# Nanobody swaps against a DUF2489 domain-containing protein

The site on this target, a DUF2489 domain-containing protein from Cyanophyceae, posed a problem of mixed chemistry. Its helices displayed nonpolar side chains beside charges of both signs, so a binder had to cover a greasy surface without burying charges unpaired. All structures and binding effects described here were predicted by a model, and none was measured.

Target sequence: MEGIKVKIIEVATKIINDDIDLLYGCRTLVNLERYLEDSPNEFLILRGIDSETDIFPIDQTERKQWNPDKLLELDKEKSEYIALVKNQIIEACKTIITSMNSLNKLYE

Starting nanobody: EVQLVESGGGLVQPGGSLTLSCAASGFTFRTIIMAWYRQAPGKKRELVAGIYRNGRLDYMDSVKGRFTISRDNAKNSVYLQMNSLRAEDTAVYYCATLFLPRGTLVLVWGQGTLVTVSS

Folding the sequences together gives this model.
């Protein structure tokens, strides 16, 4: 549980700092959410974006399977979509970090 | 403006069934995800089920196999079929939608419908 919250904070921070591929980071957070007992509602934003961007190949092994001309089209569509949603992904990540830190500050 | 109206809540015995409906209306409706959340007294609101634009479905573990989310695009509606209801399913159920009208993601909530599972 605590390890999952630490990882969520780490990935969300990388997204905010532009230190990770935005869609990869988003998918990683959505997968980590499954281990939370008390998930912030802002994960719905990330879930929606992850679903809308499922068609964009991110992993290098996957990208090698695509026709190069089609891959170029997809990369352009990906960039255009990211431009539309980037700020709100960043704001969702900030709220998620705050929520995870509140849960981590339990005293015993 | 997008509006969500839930209906179908009520009192039901354990083991019973209920169908919740969420009707969406508004100026522009381009949904990314439609979801059901629930909130029991004294608890935080939690995701129950979601249906995505691409047809993918998600369920919380405790409802998987008992609840089914579905969509009727012609009626602009989403449904939650709840079977084998348990006392712990008692909550206010909220419909939510996420959409991207003009470069800003918008998350809209309905007013909620009460489901009470009691003998």
């Amino acid at each position: 549980m605590e390890g999952i919250k630490v990882k969520i904070i780490e990935v969300a921070t990388k997204i905010i700092n532009d230190d990770i591929d935005l869609l990869y980071g988003c998918r990683t957070l959505v997968n980590l959410e499954r281990y939370l007992e008390d998930s912030p509602n802002e994960f719905l934003i990330l879930r929606g974006i992850d679903s809308e961007t499922d068609i964009f190949p991110i992993d290098q092994t996957e990208r090698k399977q695509w026709n190069p001309d089609k891959l170029l089209e997809l990369d352009k569509e990906k960039s255009e979509y990211i431009a539309l949603v980037k700020n709100q992904i960043i704001e969702a990540c900030k709220t998620i970090i705050t929520s995870m830190n509140s849960l981590n500050k339990l005293y015993e | 403006e997008v509006q969500l109206v839930e209906s179908g809540g009520g009192l039901v015995q354990p083991g019973g069934s209920l169908t919740l409906s969420c009707a969406a209306s508004g100026f522009t409706f381009r949904t990314i995800i439609m979801a059901w959340y629930r909130q029991a007294p004294g608890k935080k609101r939690e995701l129950v089920a979601g249906i995505y634009r691409n047809g993918r479905l998600d369920y919380m573990d405790s409802v998987k196999g008992r609840f089914t989310i579905s969509r009727d695009n012609a009626k602009n509606s989403v449904y939650l079929q709840m079977n084998s209801l348990r006392a712990e399913d008692t909550a206010v159920y909220y419909c939510a939608t996420l959409f991207l009208p003009r470069g800003t993601l918008v998350l809209v909530w309905g007013q909620g419908t009460l489901v009470t599972v009691s003998s």

Residues were numbered sequentially along each chain, not by an antibody scheme. At the start, binder CDR1 lay over target Leu44, Gly48 and Glu52, while CDR3 covered target Ile45, Ile49, Leu84, Val85 and Gln88. Binder Lys44, Arg53 and Asp58 formed salt bridges with target Asp38, Glu52 and Arg47, respectively.

## Round 1: Thr31Pro and Pro101Asp

Neither Thr31 in CDR1 nor Pro101 in CDR3 had a lasting target contact. With Thr31Pro and Pro101Asp, predicted affinity increased, and both swaps were kept. The new residues made no steady contact either. Because proline restricts the backbone, a change in loop shape or flexibility may have been responsible.

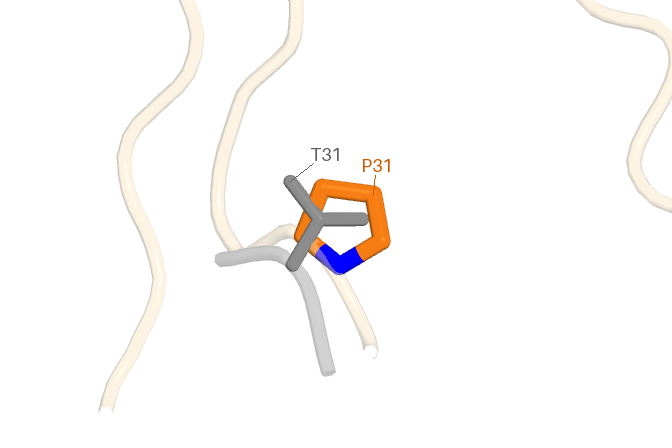
Thr31Pro, with the old side chain gray and the new one orange; target residues, blue in close-ups, were too distant to draw. In every panel, a dashed line is a polar contact in that particular model; the text goes by what most predictions agree on, which may be fewer bonds.

## Round 2: Ile32Pro and Gly103Asp

Ile32Pro replaced a CDR1 side chain resting on target Gly48 and Glu52, and Gly103Asp altered a CDR3 residue grazing target Leu84 and Gln88. Predicted binding was far weaker than for the best design so far, and the pair was dropped. Pro32 kept its neighbors and added a backbone hydrogen bond to target Ser51, but binder Arg56 now lay near target Arg27. Repulsion between these like charges may have contributed.

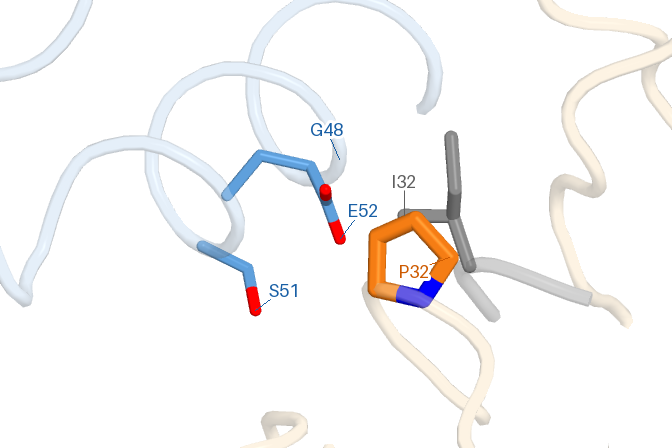
Ile32Pro with target Gly48, Ser51 and Glu52.

## Round 3: Ile32Leu and Ile33Leu

Two CDR1 isoleucines became leucine: Ile32, over target Gly48 and Glu52, and Ile33, against target Leu44, Arg47 and Gly48. The variant scored far below the best design so far and was discarded. Leu32 retained both partners, whereas Leu33 held only target Leu44, suggesting that isoleucine's branching fitted position 33 better.

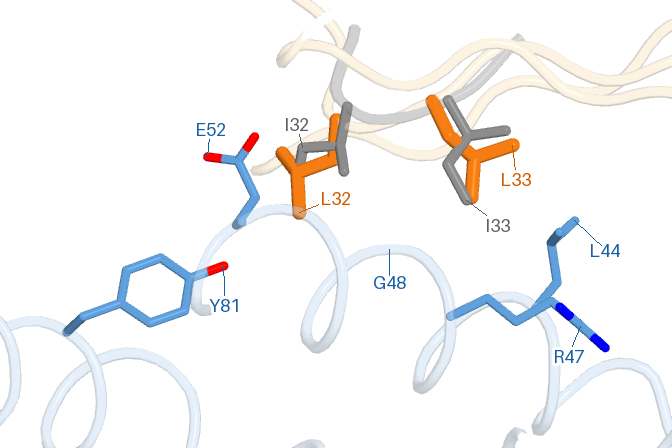
Ile32Leu and Ile33Leu with target Leu44, Arg47, Gly48, Glu52 and Tyr81.

## Round 4: Ile32Leu and Arg102Gly

Ile32Leu, at the contact with target Gly48 and Glu52, came with Arg102Gly at a CDR3 position lacking a steady partner. Predicted affinity decreased, and the pair was set aside. Leu32 touched the same residues and binder Leu107 reached target Leu44, so the contacts did not explain the loss.

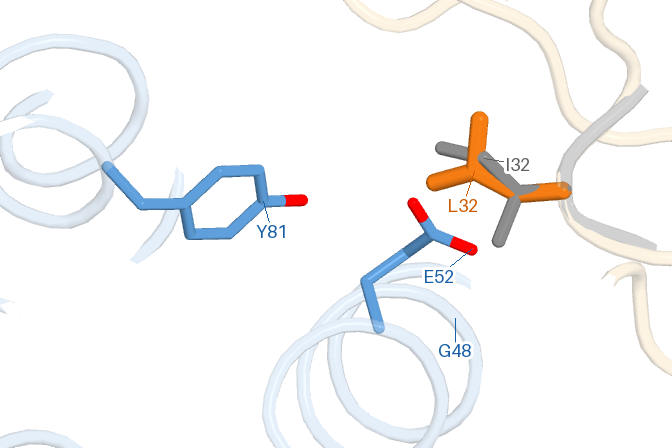
Ile32Leu beside target Gly48, Glu52 and Tyr81.

## Round 5: Leu98Phe, Leu100Trp, Gly103Val and Thr104Leu

These swaps enlarged four CDR3 residues. Leu98 had rested on target Ile45, Gly103 and Thr104 had skimmed target Gln88, and Leu100 had lacked a steady contact since round 1. The result was a far poorer predicted binder and was rejected. It could not be placed reliably on the target, perhaps because the loop had become too bulky.

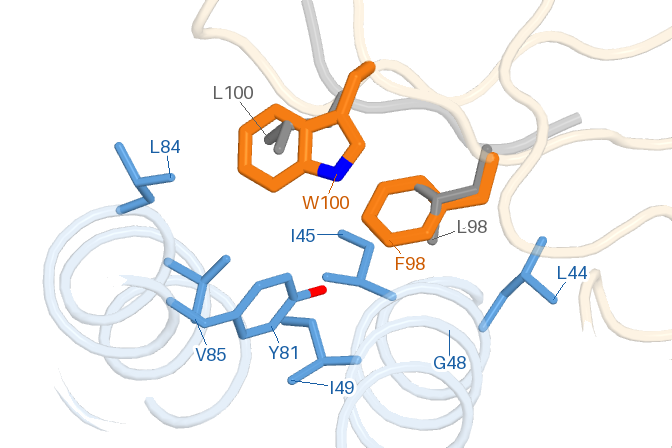
Leu98Phe and Leu100Trp with target residues including Ile45, Tyr81, Leu84 and Val85.

## Round 6: Leu100Phe and Gly103Asp

Leu100Phe replaced the disengaged CDR3 leucine, and Gly103Asp the glycine brushing target Leu84 and Gln88. Together they were predicted to boost binding, and both were carried forward. Phe100 settled against target Tyr81 and Val85, Asp103 against target Leu84, and binder Leu107 against target Leu44. Fuller coverage of nonpolar surface probably helped, though neither swap was tested alone.

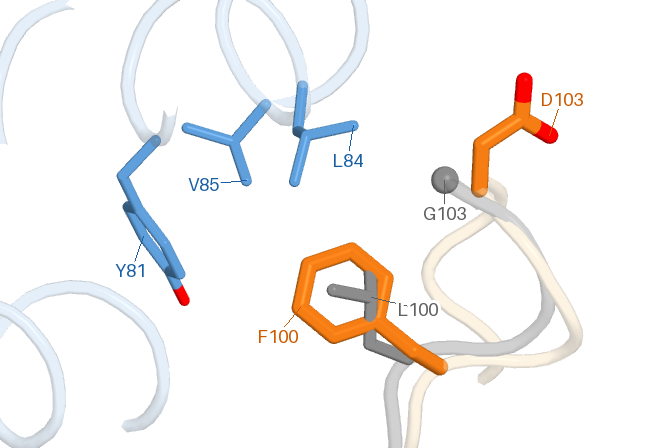
Leu100Phe and Gly103Asp with target Tyr81, Leu84 and Val85.

## Round 7: Ile32Tyr and Phe99Val

Ile32Tyr put a ring where isoleucine had met target Gly48 and Glu52, while Phe99Val shrank a CDR3 residue without a steady partner. Predicted affinity decreased sharply, and the variant was dropped. Tyr32 only grazed target Glu52, and binder Ile33 and Trp109 lost target Leu44 and Asn41, respectively. The ring may have been too large, shifting the binder.

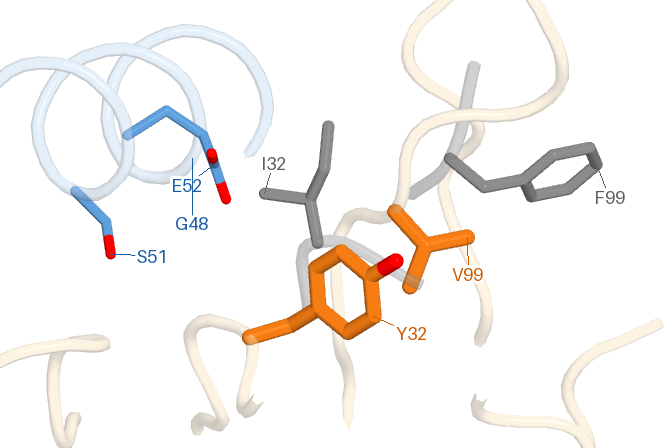
Ile32Tyr and Phe99Val with target Gly48, Ser51 and Glu52.

## Round 8: Arg53Gln and Leu105Phe

Arg53Gln removed the CDR2 charge paired with target Glu52. Leu105Phe enlarged a CDR3 residue that touched target Ile49 and hydrogen-bonded through its backbone to target Gln88. The pair was predicted to diminish binding greatly and was not kept. Phe105 spread onto target Ile45 and Val85, but Gln53 hardly reached Glu52. Losing the salt bridge may have outweighed the added packing.

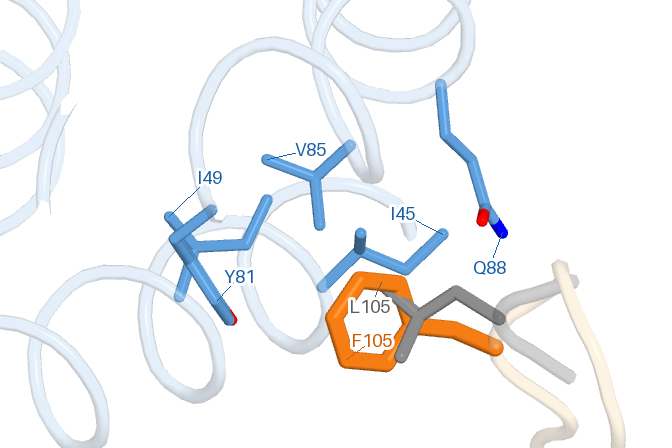
Leu105Phe among target Ile45, Ile49, Tyr81, Val85 and Gln88.

## Round 9: Asp58Asn and Leu98Thr

Asp58Asn neutralized the CDR2 partner of target Arg47, and Leu98Thr shortened the side chain lying on target Ile45. Predicted binding was much weaker, so both were discarded. Each new residue made only glancing contact, and binder Leu105 lost its backbone hydrogen bond to target Gln88. Both the missing charge and the looser packing were plausible causes.

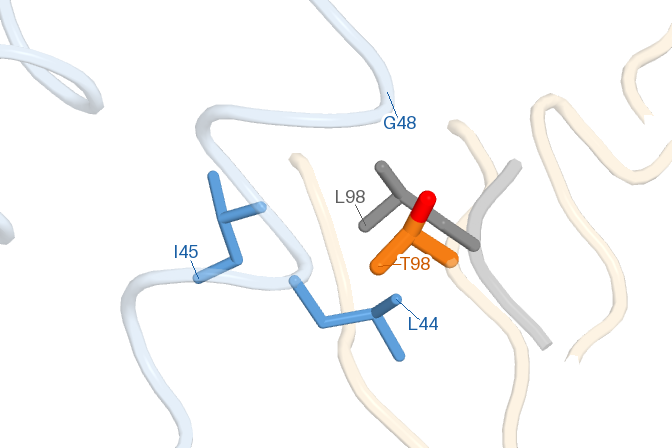
Leu98Thr with target Leu44, Ile45 and Gly48.

## Round 10: Ile32Phe, Met34Thr, Asn54Ser and Leu57Thr

Of the CDR1 and CDR2 residues swapped here, Ile32 had covered target Gly48 and Glu52, Asn54 had brushed target Ser51, and Met34 and Leu57 had no regular partner. The combination scored far below the best design so far and was rejected. Phe32 reached target Tyr81 while binder Phe100 lost it. The rings may have competed for space, but the other swaps could also have mattered.

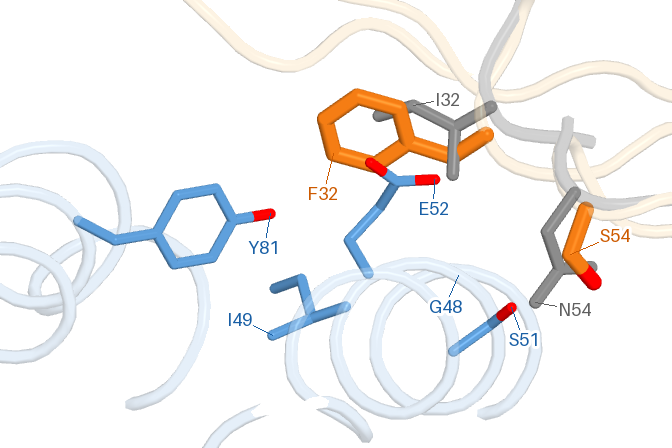
Ile32Phe and Asn54Ser with target Gly48, Ile49, Ser51, Glu52 and Tyr81.

## Round 11: Phe29Ser, Ile32Leu, Met34Thr and Phe99Val

Ile32Leu, over target Gly48 and Glu52, was joined by Phe29Ser, Met34Thr and Phe99Val, which shrank loop residues lacking steady target contacts. This was a better predicted binder and became the best design so far. Leu32 kept both partners, binder Ala35 gained target Leu44, and binder Leu98 gained target Gly48, although binder Leu47 and Phe100 lost target Arg47 and Tyr81, respectively. Smaller supporting side chains may have let the loops settle differently, but no single swap could be credited.

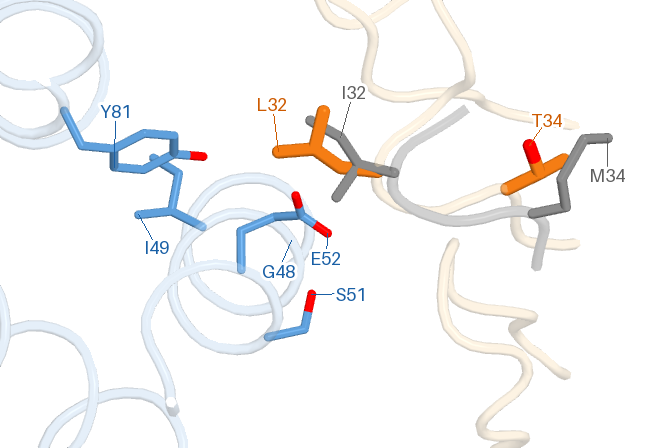
Ile32Leu and Met34Thr with target Gly48, Ile49, Ser51, Glu52 and Tyr81.

## Round 12: Tyr52Asp and Asp58Glu

In CDR2, Tyr52Asp removed a ring lying against target Arg47 and Ser51, and Asp58Glu lengthened the acid paired with that arginine. Predicted affinity decreased steeply, and neither was retained. Glu58 preserved the salt bridge, while Asp52 hydrogen-bonded to Ser51 but no longer covered Arg47. Loss of the ring's packing was a likely cost.

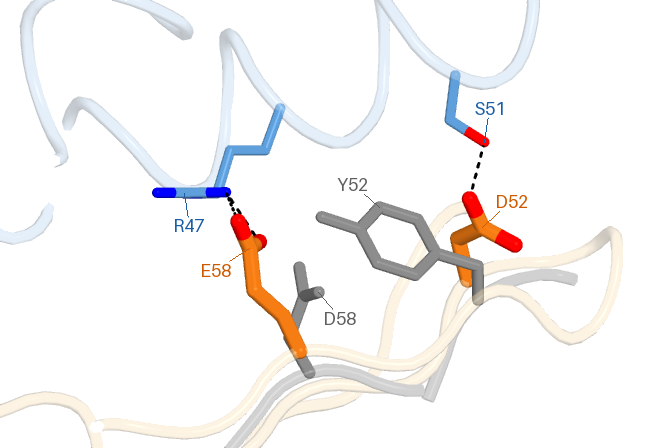
Tyr52Asp and Asp58Glu beside target Arg47 and Ser51.

## Round 13: Arg30Leu and Thr104Ile

Arg30Leu changed a CDR1 residue with no lasting contact, and Thr104Ile one at the edge of target Gln88. Predicted binding was essentially unchanged, and the swaps were not adopted. Both positions stayed peripheral, which probably left their new nonpolar side chains little to bury.

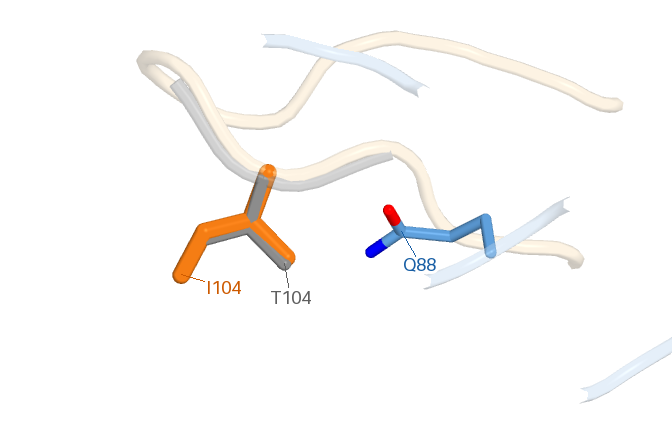
Thr104Ile near target Gln88.

## Round 14: Leu98Tyr and Leu105Asp

Leu98Tyr replaced the leucine on target Ile45 and Gly48, and Leu105Asp the one on target Ile49 and Gln88. The variant was a poorer predicted binder and was dropped. Tyr98 kept only Ile45, while Asp105 hydrogen-bonded to Gln88 but left Ile49. The polar bond apparently did not repay the lost packing.

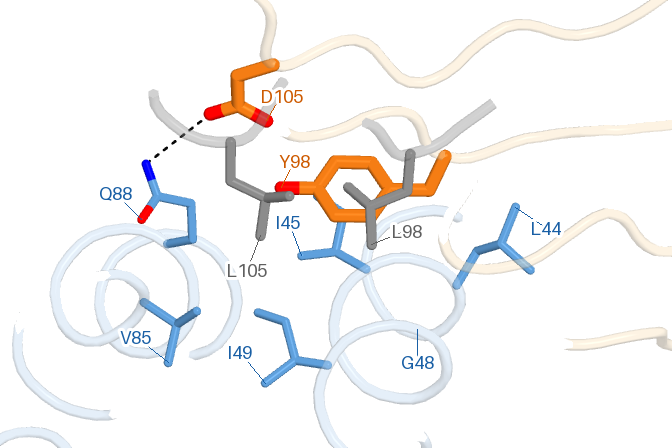
Leu98Tyr and Leu105Asp with target residues including Ile45, Gly48, Ile49 and Gln88.

## Round 15: Asp103Met and Leu105Tyr

Asp103Met altered a residue by then only skimming target Leu84, and Leu105Tyr the leucine against target Ile49 and Gln88. Predicted affinity decreased, so neither was kept. Met103 stayed marginal, while Tyr105 touched target Ile49, Tyr81 and Val85 and hydrogen-bonded to Tyr81. These richer contacts did not explain the decline, though binder Leu98 losing target Gly48 hinted at a disturbed fit.

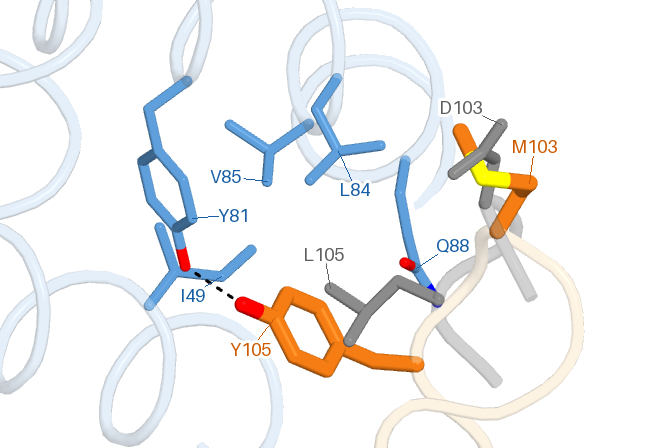
Leu105Tyr and Asp103Met with target Ile49, Tyr81, Leu84, Val85 and Gln88.

## Round 16: Asp58Trp, Leu98Tyr, Phe100Met and Leu107Met

Before these swaps, binder Asp58 had paired with target Arg47, Leu98 had covered target Ile45 and Gly48, Phe100 target Leu84 and Val85, and Leu107 target Ile45. Predicted binding was far weaker, and the set was rejected. No dependable binding geometry emerged, possibly because a salt bridge and several packing residues were disrupted at once.

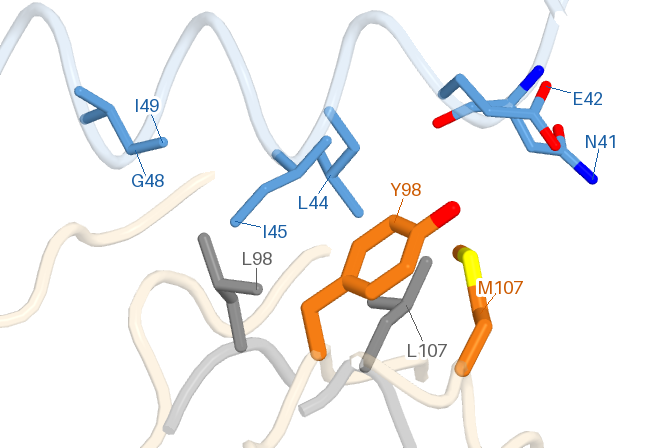
Leu98Tyr and Leu107Met with target residues including Asn41, Leu44, Ile45 and Gly48.

## The final design

The best design overall came from round 11 and scored far above the start, with moderate confidence in its predicted interface. It carried Phe29Ser, Thr31Pro, Ile32Leu, Met34Thr, Phe99Val, Leu100Phe, Pro101Asp and Gly103Asp.

Final sequence: EVQLVESGGGLVQPGGSLTLSCAASGFTSRPLITAWYRQAPGKKRELVAGIYRNGRLDYMDSVKGRFTISRDNAKNSVYLQMNSLRAEDTAVYYCATLVFDRDTLVLVWGQGTLVTVSS

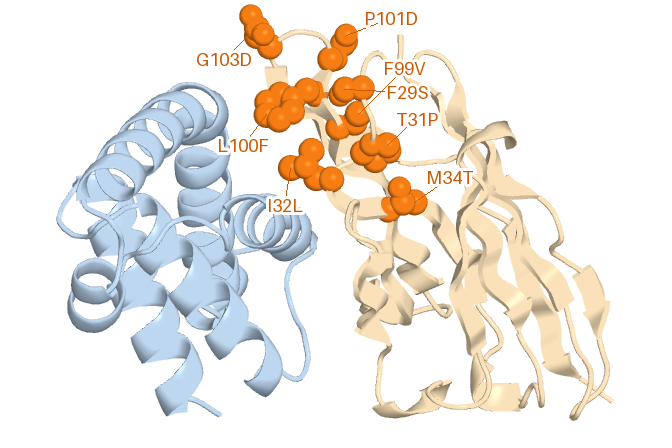
The final complex, with the target pale blue, the binder pale orange and side chains that differ from the start as orange spheres.

## What this target wanted from a binder

Because swaps always came in groups, preferences at single positions remained inferences. The predictions favored medium-sized aliphatic residues over target Leu44, Ile45, Gly48 and Ile49: leucine or isoleucine at binder position 32, isoleucine at 33, and leucine at 98, 105 and 107. Binder Phe100 extended this cover to target Leu84 and Val85.

Around that core, they favored complementary charges, with binder Arg53 facing target Glu52, and binder Asp58 facing target Arg47 alongside the ring of binder Tyr52. The framework contacts made by Tyr37, Lys44 and Trp109 were present in the final design, but those residues were never varied.

The predictions argued against rings at binder positions 32, 98 and 105, small polar residues at 52, 98 and 105, and neutralizing either CDR2 salt bridge. Extra contacts alone did not ensure stronger predicted binding, whereas loop residues away from the target were worth varying, and a swap that lost in one combination could be part of a favored one.